Designing a nanobody against glycine cleavage system H protein

A patch of β-strands studded with carboxylates is a demanding surface to bind. Acidic side chains lose their water when covered and generally need hydrogen bonds or positive charges in return, while the aromatic and aliphatic groups between them suit nonpolar contact. The glycine cleavage system H protein of Pentapetalae presents such a patch, and the binder here is a 119-residue nanobody. All structures and binding changes described are a computational model's predictions, not observations.

Target sequence: MALRLFASRAASRLGISLLPRSYATVVGDLKYTDSHEWVKVEGNSATIGITDHAQEHLGDVVYVELPEEGAAVSQGTAFGAVESVKASSDVNSPISGTVTEVNNEVGDSPGLVNSSPYEKGWIIKVDLSSSDELNSLMDADKYSKFCEEEDAKH

Starting nanobody: QVQLVESGGGLVQPGGSLRLSCAASGFTLSTSSSYWVRQAPGKGPEWLSHMDRKTGTKKYTDSVKGRFTISRDNAKNTLYLQMNSLKPDDTAVYYCVAYVFSSGLRRYWGQGTQVTVSS

The predicted pose of the binder on its target:
């Protein structure tokens, strides 16, 4: 019983989707944009990255353009970019605030965006200026449906 | 205003060499990350090479590694791509691209320069 509860809690804590492998993973405790960014809020601090869906469609990431610490970011405005051999994508901020950290590890090892989009592949941390902006973002269920609908249009 | 102007393209035989230039104005190239992209007829863009603004580290896609060299002349505010051992498959329009931070991050493209490798 304890092992099953721990395994279930571990899966829930990671927020890993139980969908088939052909679908991108979606983490349950995050908020999402329609341009495929995720945000995790802990107090007044927000961590931002791109989704598993986004990295799959980009292919192998070769470069991440990072902002400077202290930079202002605005909801819907590009603060960075992710480049692969075949595509380039702006990274738009899900929220407004001030950059407090940048992930220099993805600067050195851009492939972390592919292998660990929700953990080691985070891009920036932001001090939120407005929590109300979170209300316009998608939860995991809405984002999963959005991705299914977007992919079905092809 | 931000502007990137490529030059140095042309017709070259297989095995030949060309040096592309990208003259930047309206911003300082050495404080921006910049890269080369090419687009062959009927194909999507292909990222080729990048030069990091902080470290100056040079990266290349596998198809050009060992044949192409990216470099920058800060005094001339110009990015270069030296292309050696050219192949017919290298035929494309070549663009330089730069990231410039202003009221947000913006990506700027040059108009491109045609490279034709004919055999």
């Amino acid at each position: 019983m304890a092992l099953r509860l721990f395994a279930s809690r571990a899966a829930s804590r990671l927020g890993i989707s139980l969908l088939p492998r052909s679908y991108a993973t979606v983490v349950g405790d995050l908020k999402y944009t329609d341009s495929h960014e995720w945000v995790k809020v802990e107090g007044n601090s927000a961590t931002i990255g791109i989704t598993d869906h986004a990295q799959e469609h980009l292919g192998d990431v070769v470069y991440v353009e990072l902002p400077e610490e202290g930079a202002a970011v605005s909801q819907g405005t590009a603060f960075g970019a992710v480049e692969s051999v075949k595509a380039s994508s702006d990274v738009n901020s899900p929220i407004s605030g001030t950059v407090t950290e940048v992930n220099n590890e993805v600067g050195d090892s851009p492939g972390l965006v592919n292998s660990s989009p929700y953990e080691k592949g985070w891009i920036i941390k932001v001090d939120l200026s407005s929590s109300d902006e979170l209300n316009s973002l998608m939860d995991a269920d809405k984002y999963s449906k959005f991705c299914e609908e977007e992919d079905a249009k092809h | 205003q931000v502007q990137l102007v490529e030059s140095g393209g042309g017709l070259v035989q297989p095995g030949g060499s060309l040096r592309l230039s990208c003259a930047a104005s309206g911003f300082t190239l050495s404080t921006s990350s910049s890269y080369w992209v090419r687009q062959a007829p009927g194909k999507g863009p292909e990222w080729l090479s990048h030069m990091d603004r902080k470290t100056g580290t040079k990266k290349y896609t596998d198809s050009v590694k060992g044949r192409f060299t990216i470099s920058r002349d800060n005094a001339k505010n110009t990015l270069y791509l030296q292309m050696n051992s050219l192949k017919p498959d290298d035929t494309a329009v070549y663009y330089c691209v730069a990231y410039v931070f202003s009221s947000g991050l913006r990506r700027y493209w040059g108009q491109g320069t045609q490279v034709t490798v004919s055999s």

Residues are numbered sequentially along each chain, not by an antibody scheme. Each mutant is made from the best design so far, the incumbent, and compared with it.

The first mutant changes Tyr99 to Asn and Ser103 to His, both in the nanobody's CDR3. Predicted affinity falls steeply. Tyr99 lies against target Glu65, Ala81 and Glu83 and hydrogen-bonds to Glu83, whereas Ser103 only grazes target Thr77. The mutant has no reliable binding pose. Asn may be too short to replace the ring, though His103 could also be responsible.

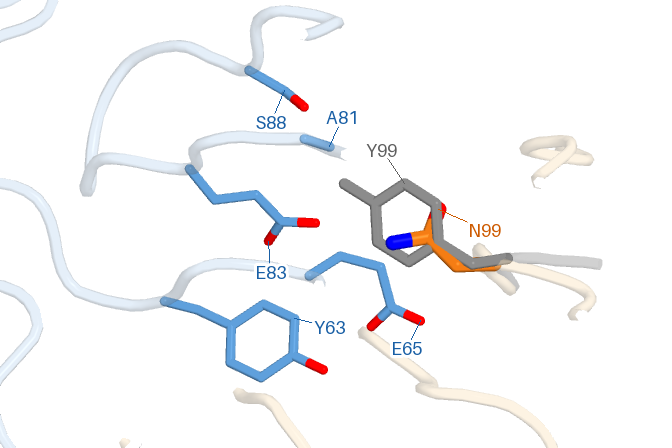
Tyr99 to Asn, overlaid on the earlier pose, with the old side chain gray, the new one orange, and target Tyr63, Glu65, Ala81 and Glu83 blue. Only one of the repeated predictions is pictured each time, with dashes for its possible hydrogen bonds; only those that persist from model to model count as bonds in the text.

Changing Asp52 to Ser in CDR2 and Leu105 to Thr in CDR3 is predicted to weaken binding. Leu105 rests on target Glu65 and the stretch from Ala78 to Gly80, and its backbone hydrogen-bonds to that of Ala78. The mutant docks differently: Thr105 meets target Ser89 and hydrogen-bonds to Asp90, while Ser52 settles against Tyr63, which Asp52 only brushes. These new contacts apparently do not compensate for the old arrangement.

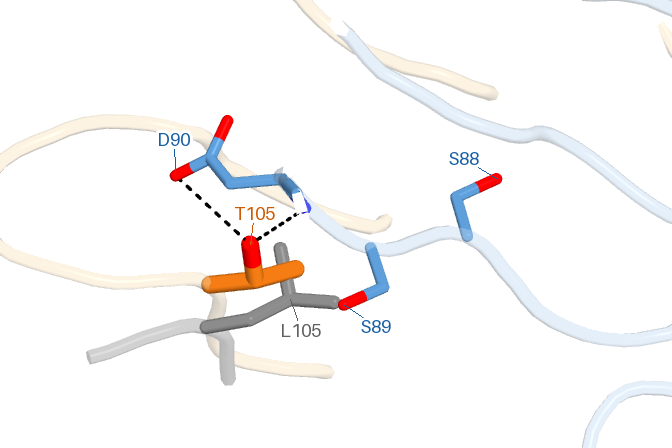
Leu105 to Thr, with the old binder overlaid on the new pose, near target Ser88, Ser89 and Asp90.

A mutant with Tyr99 to Phe and Leu105 to Ile is expected to be a much weaker binder, and the model cannot place it with confidence. Phe lacks the hydroxyl that bonds to target Glu83. Ile branches next to the backbone, as Thr does, which might disturb the main-chain pairing with target Ala78.

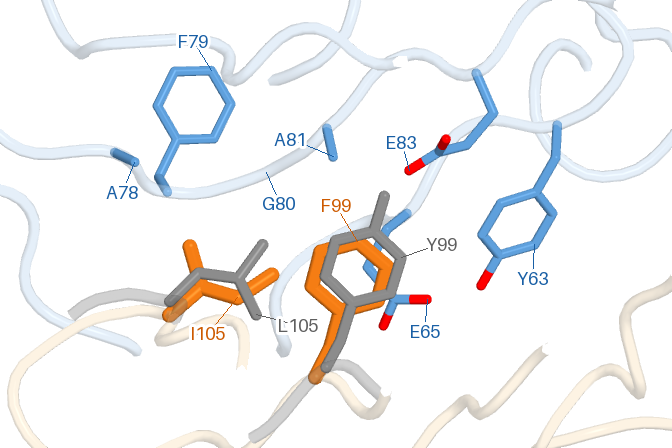
Leu105 to Ile and Tyr99 to Phe beside target Glu65, Ala78, Phe79, Gly80 and Glu83.

Ser33 to Lys in CDR1, together with Lys54 to Tyr in CDR2, is predicted to be strongly deleterious. Ser33 hydrogen-bonds to target Tyr63 and Glu65, while Lys54 hardly reaches Glu68. No dependable pose emerges. Although lysine complements an acidic surface in charge, it may not fit where a serine sits so close to its partners.

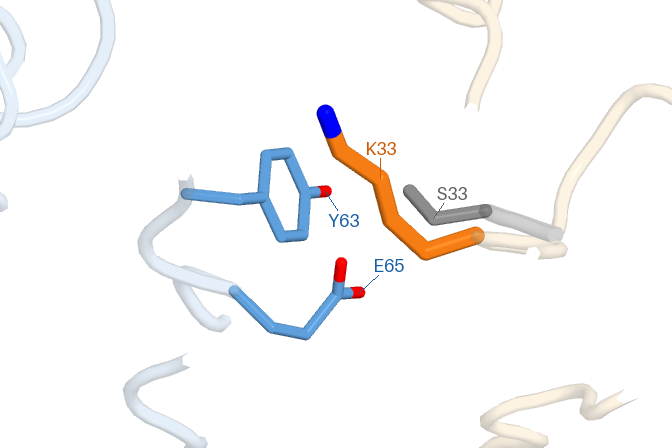
Ser33 to Lys, overlaid on the earlier pose, beside target Tyr63 and Glu65.

The next mutant combines His50 to Arg, Asp52 to Ser and Arg53 to Gly in CDR2 with Phe101 to Val in CDR3. By the model, it is far less likely to bind, and its pose is unresolved. In the incumbent, His50 leans on target Tyr63, and Arg53 forms salt bridges with Glu65 and Glu68 and a hydrogen bond to the Leu66 backbone. Losing that arginine is a plausible cause, but it is not tested alone.

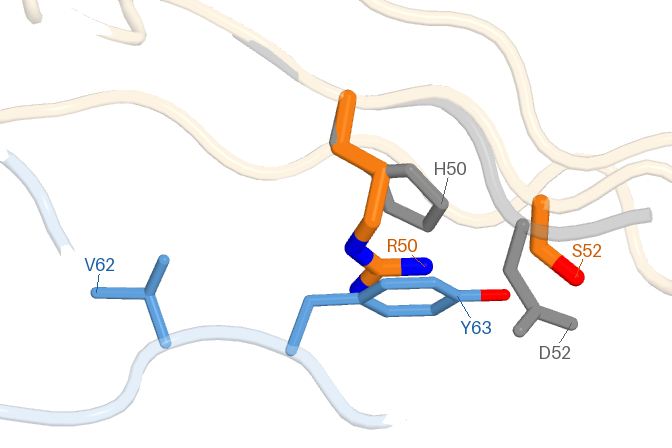
His50 to Arg and Asp52 to Ser, overlaid on the earlier pose, near target Val62 and Tyr63.

With Phe101 to Val and Ser102 to Glu in CDR3, predicted affinity falls sharply and no convincing pose remains. Neither original residue touches the target consistently, so contacts do not explain the result. An altered loop shape or repulsion from the acidic surface might.

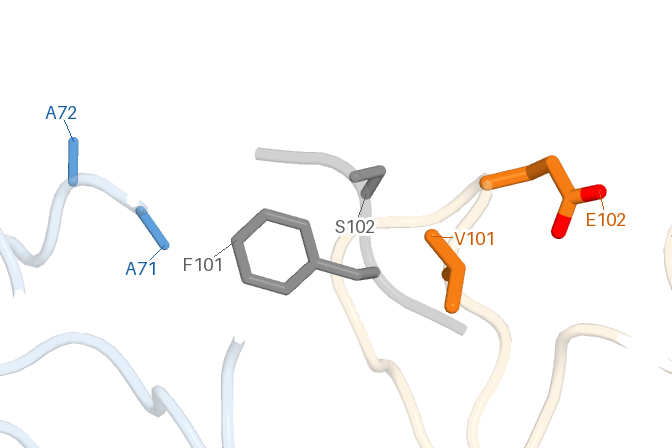
Phe101 to Val and Ser102 to Glu, shown with target Ala71 and Ala72.

Tyr35 to Phe in CDR1, paired with Gly104 to Ala in CDR3, is predicted to be about neutral. The ring gives up its hydrogen bond to target Glu83 but stays against that residue and also meets Tyr63, perhaps a fair exchange. Ala104, like the glycine, just skims target Thr77 and Ala78.

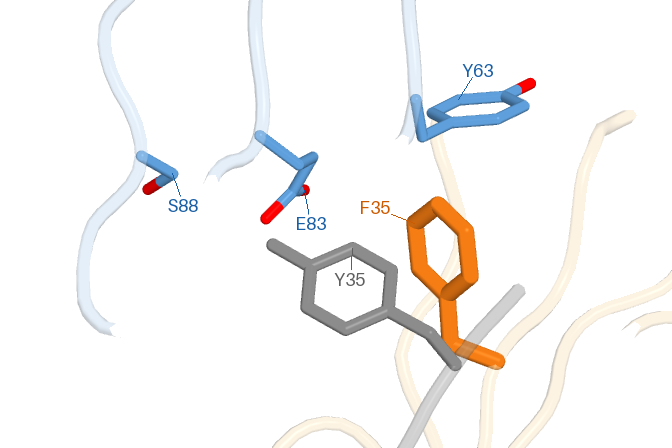
Tyr35 to Phe beside target Tyr63 and Glu83.

Changing Lys54 to Arg and Tyr99 to Phe is predicted to strengthen binding. Arg54 reaches a hydrogen bond with target Asn104, in a helix, that the lysine does not make. Phe99 loses the bond to target Glu83 but keeps the ring's packing and extends it to Tyr63. Either substitution may supply the gain, and both are carried into the new incumbent. Since Phe99 is tolerated here, Ile105 becomes the likelier cause of the earlier loss with that pair.

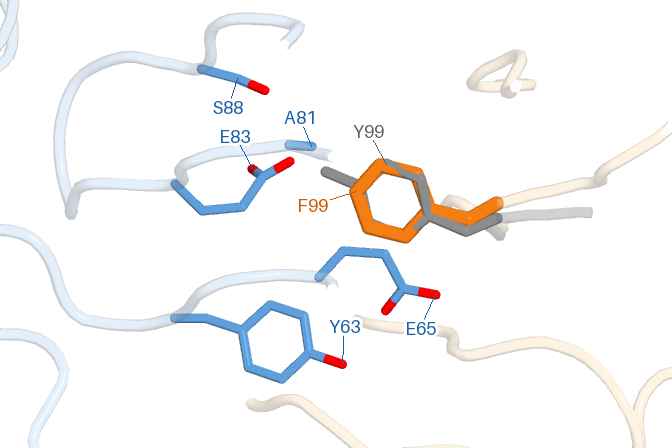
Tyr99 to Phe among target Tyr63, Glu65, Ala81 and Glu83.

A mutant with Ser33 to Gly, Arg54 to Ile, Phe99 to Tyr and Gly104 to Ala is expected to be a weaker binder. Gly33 cannot make serine's hydrogen bonds to target Tyr63 and Glu65, and Ile54 loses the one to Asn104. Tyr99 regains its bond to target Glu83, and Ala104 stays peripheral. The polar contacts lost seem to outweigh the one restored.

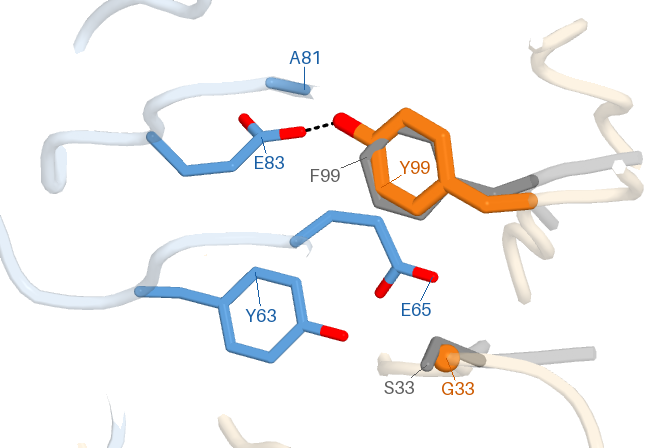
Phe99 to Tyr and Ser33 to Gly near target Tyr63, Glu65, Ala81 and Glu83.

Thr28 to Ala in CDR1, with Arg54 to Lys, Phe99 to Tyr and Ser103 to Asp, is predicted to weaken binding greatly, leaving no trustworthy pose. Lys54 and Tyr99 merely restore the starting residues, so suspicion falls on the other two. Thr28 has no steady target contact, while Asp103 brings negative charge to the edge of an acidic site.

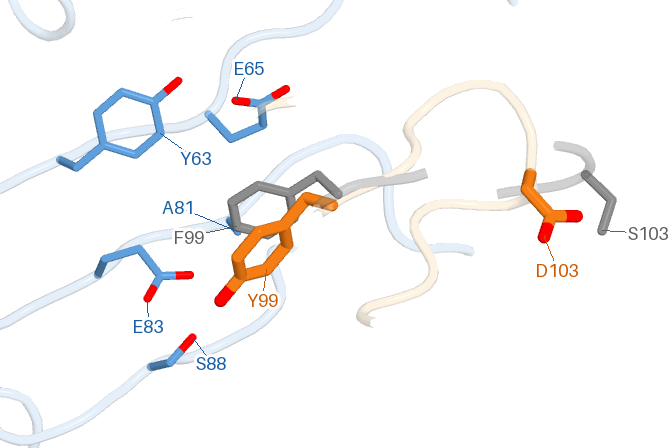
Phe99 to Tyr and Ser103 to Asp, overlaid on the earlier pose, with target Tyr63, Glu65, Ala81 and Glu83.

Combining Ser33 to Gln, Tyr35 to Phe, Arg54 to Lys and Phe99 to Leu makes binding much less likely, by the model, which finds no firm placement. Gln may crowd the spot where serine bonds to target Tyr63 and Glu65, and Leu offers no flat ring to lay across the strands. Their effects cannot be separated from the rest.

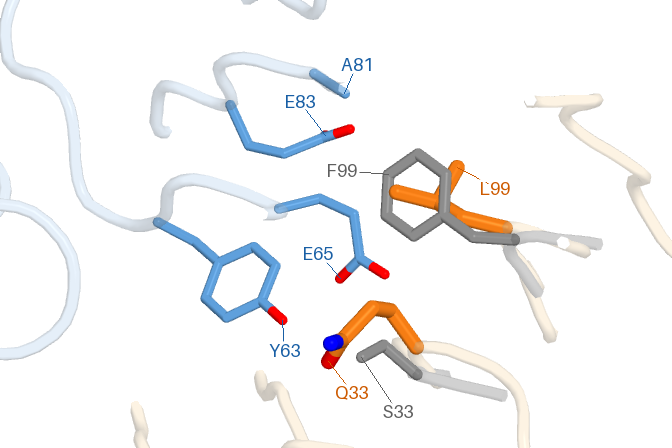
Phe99 to Leu and Ser33 to Gln, overlaid on the earlier pose, near target Tyr63, Glu65, Ala81 and Glu83.

When Tyr35 to Phe is made alone, predicted affinity falls. Phe35 contacts target Tyr63 but leaves Glu83. The nanobody's framework Trp47 loses its packing and backbone bond with target Val85, and Arg54 trades Asn104 for a salt bridge with Glu68. The earlier, neutral mutant still had Tyr99, so the hydroxyl at 35 may matter more when position 99 cannot hydrogen-bond to Glu83.

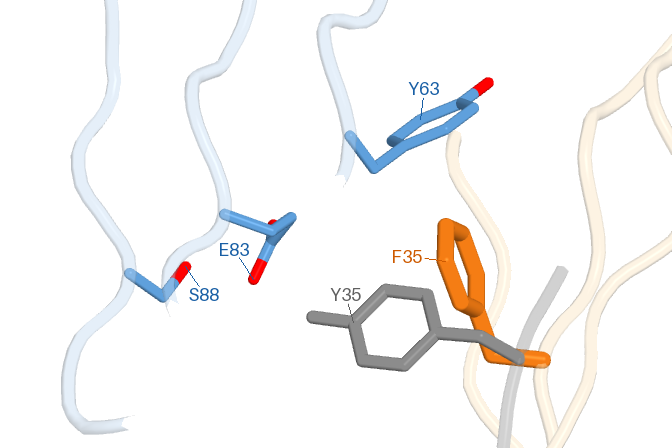
Tyr35 to Phe with target Tyr63, Glu83 and Ser88.

Arg53 to Lys with Arg54 to Ile is predicted to be highly deleterious, and the pose becomes uncertain. Lysine keeps the charge but probably cannot bridge target Glu65, Glu68 and the Leu66 backbone as a broad guanidinium group does. Ile54 also removes the donor to target Asn104, although an earlier mutant carrying it still docked.

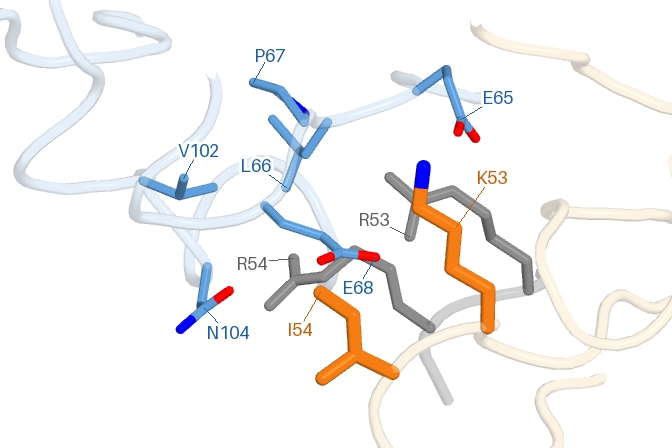
Arg53 to Lys and Arg54 to Ile near target Glu65, Leu66, Glu68 and Asn104.

Another mutant carries Tyr35 to Phe, Thr57 to Asn in CDR2, Phe99 to His and Ser103 to Gly. It is expected to be a stronger binder. His99 keeps a ring against target Tyr63, Glu65 and Glu83 while hydrogen-bonding to both glutamates, which may make the hydroxyl at 35 dispensable. Phe35 lies against target Tyr63 and Glu83, and the nanobody's Phe101 now meets Glu65 and Pro67. Asn57 and Gly103 make no lasting contact. No substitution is isolated, and all four pass into the incumbent.

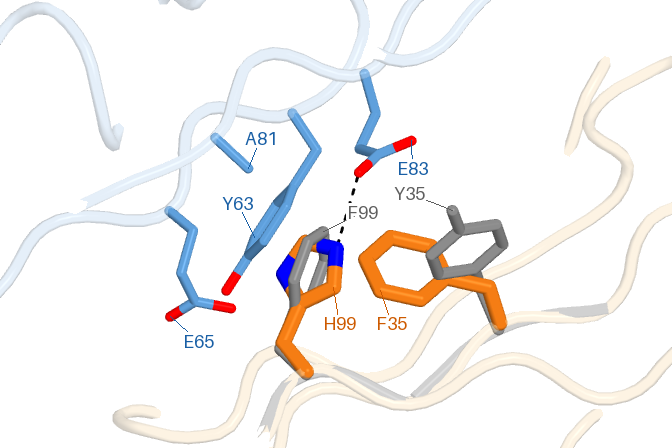
Phe99 to His and Tyr35 to Phe, with the old binder overlaid on the new pose, near target Tyr63, Glu65 and Glu83.

With His50 to Gly alone, predicted affinity rises. The histidine's contact with target Tyr63 disappears, and the nanobody's Trp47 gains contact with Tyr63 and Glu83, suggesting that the smaller residue makes room for it. The gain comes even though Asp52 now sits close to the like-charged target Glu65, and Phe35, His99 and Phe101 each lose some packing. This mutant becomes the incumbent.

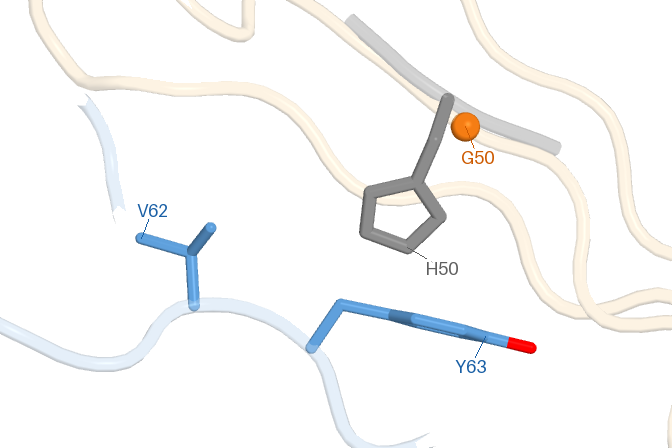
His50 to Gly beside target Val62 and Tyr63.

Changing His99 to Arg and Arg107 to Asn in CDR3 is predicted to weaken binding. Arg99 forms salt bridges with target Glu65 and Glu83, but Asn107 loses those that Arg107 makes with Glu83 and Asp90. The nanobody's Leu105 also loses its backbone bond to target Ala78. Moving the positive charge apparently leaves Asp90 unpaired and unsettles the loop.

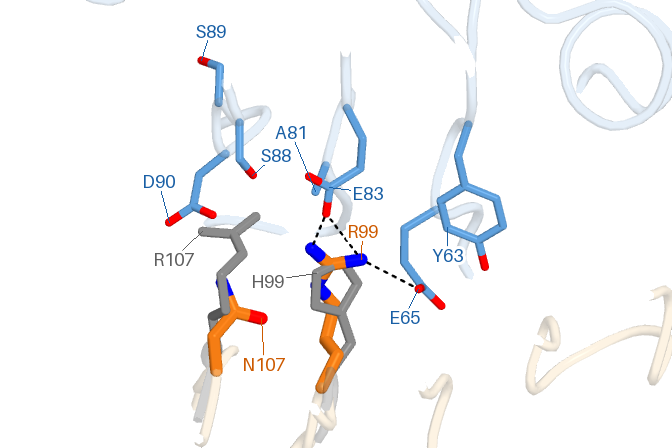
His99 to Arg and Arg107 to Asn near target Glu65, Glu83 and Asp90.

The best design overall is therefore the Gly50 mutant, which also carries Phe35, Arg54, Asn57, His99 and Gly103. It has a confidently modelled interface and is expected to be a far stronger binder than the starting nanobody.

Final sequence: QVQLVESGGGLVQPGGSLRLSCAASGFTLSTSSSFWVRQAPGKGPEWLSGMDRRTGNKKYTDSVKGRFTISRDNAKNTLYLQMNSLKPDDTAVYYCVAHVFSGGLRRYWGQGTQVTVSS

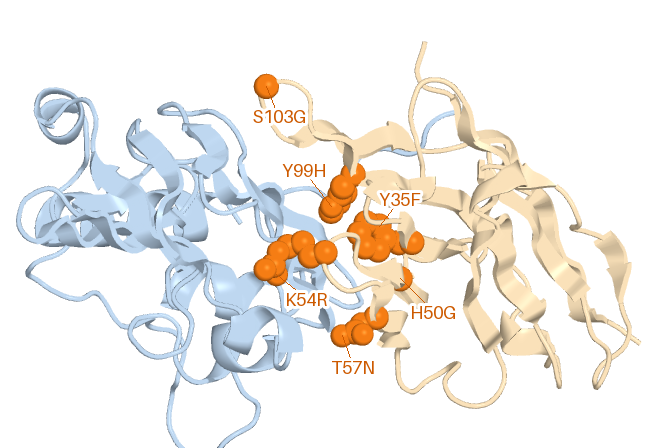
The final complex, with the target pale blue, the nanobody pale orange, and side chains that differ from the start as orange spheres.

The predictions favor a binder that gives the target's carboxylates well-placed partners: Arg53 for Glu65 and Glu68, Arg107 for Glu83 and Asp90, and a ring at 99, with hydrogen-bonding His in the best design. They also favor a small hydroxyl at 33 for target Tyr63 and Glu65, Arg54 reaching Asn104, Leu105 along the Ala78 strand, and Trp47 over Tyr63 and Val85, with Gly50 leaving it room. Phe35 appears acceptable when position 99 can hydrogen-bond to Glu83.

Only the substitutions at 35 and 50 are tested singly, so the other preferences remain inferences. With that caution, the predictions argue against long side chains at 33, replacement of Arg53, β-branched residues at 105, loss of the ring at 99, and new acids at the tip of CDR3.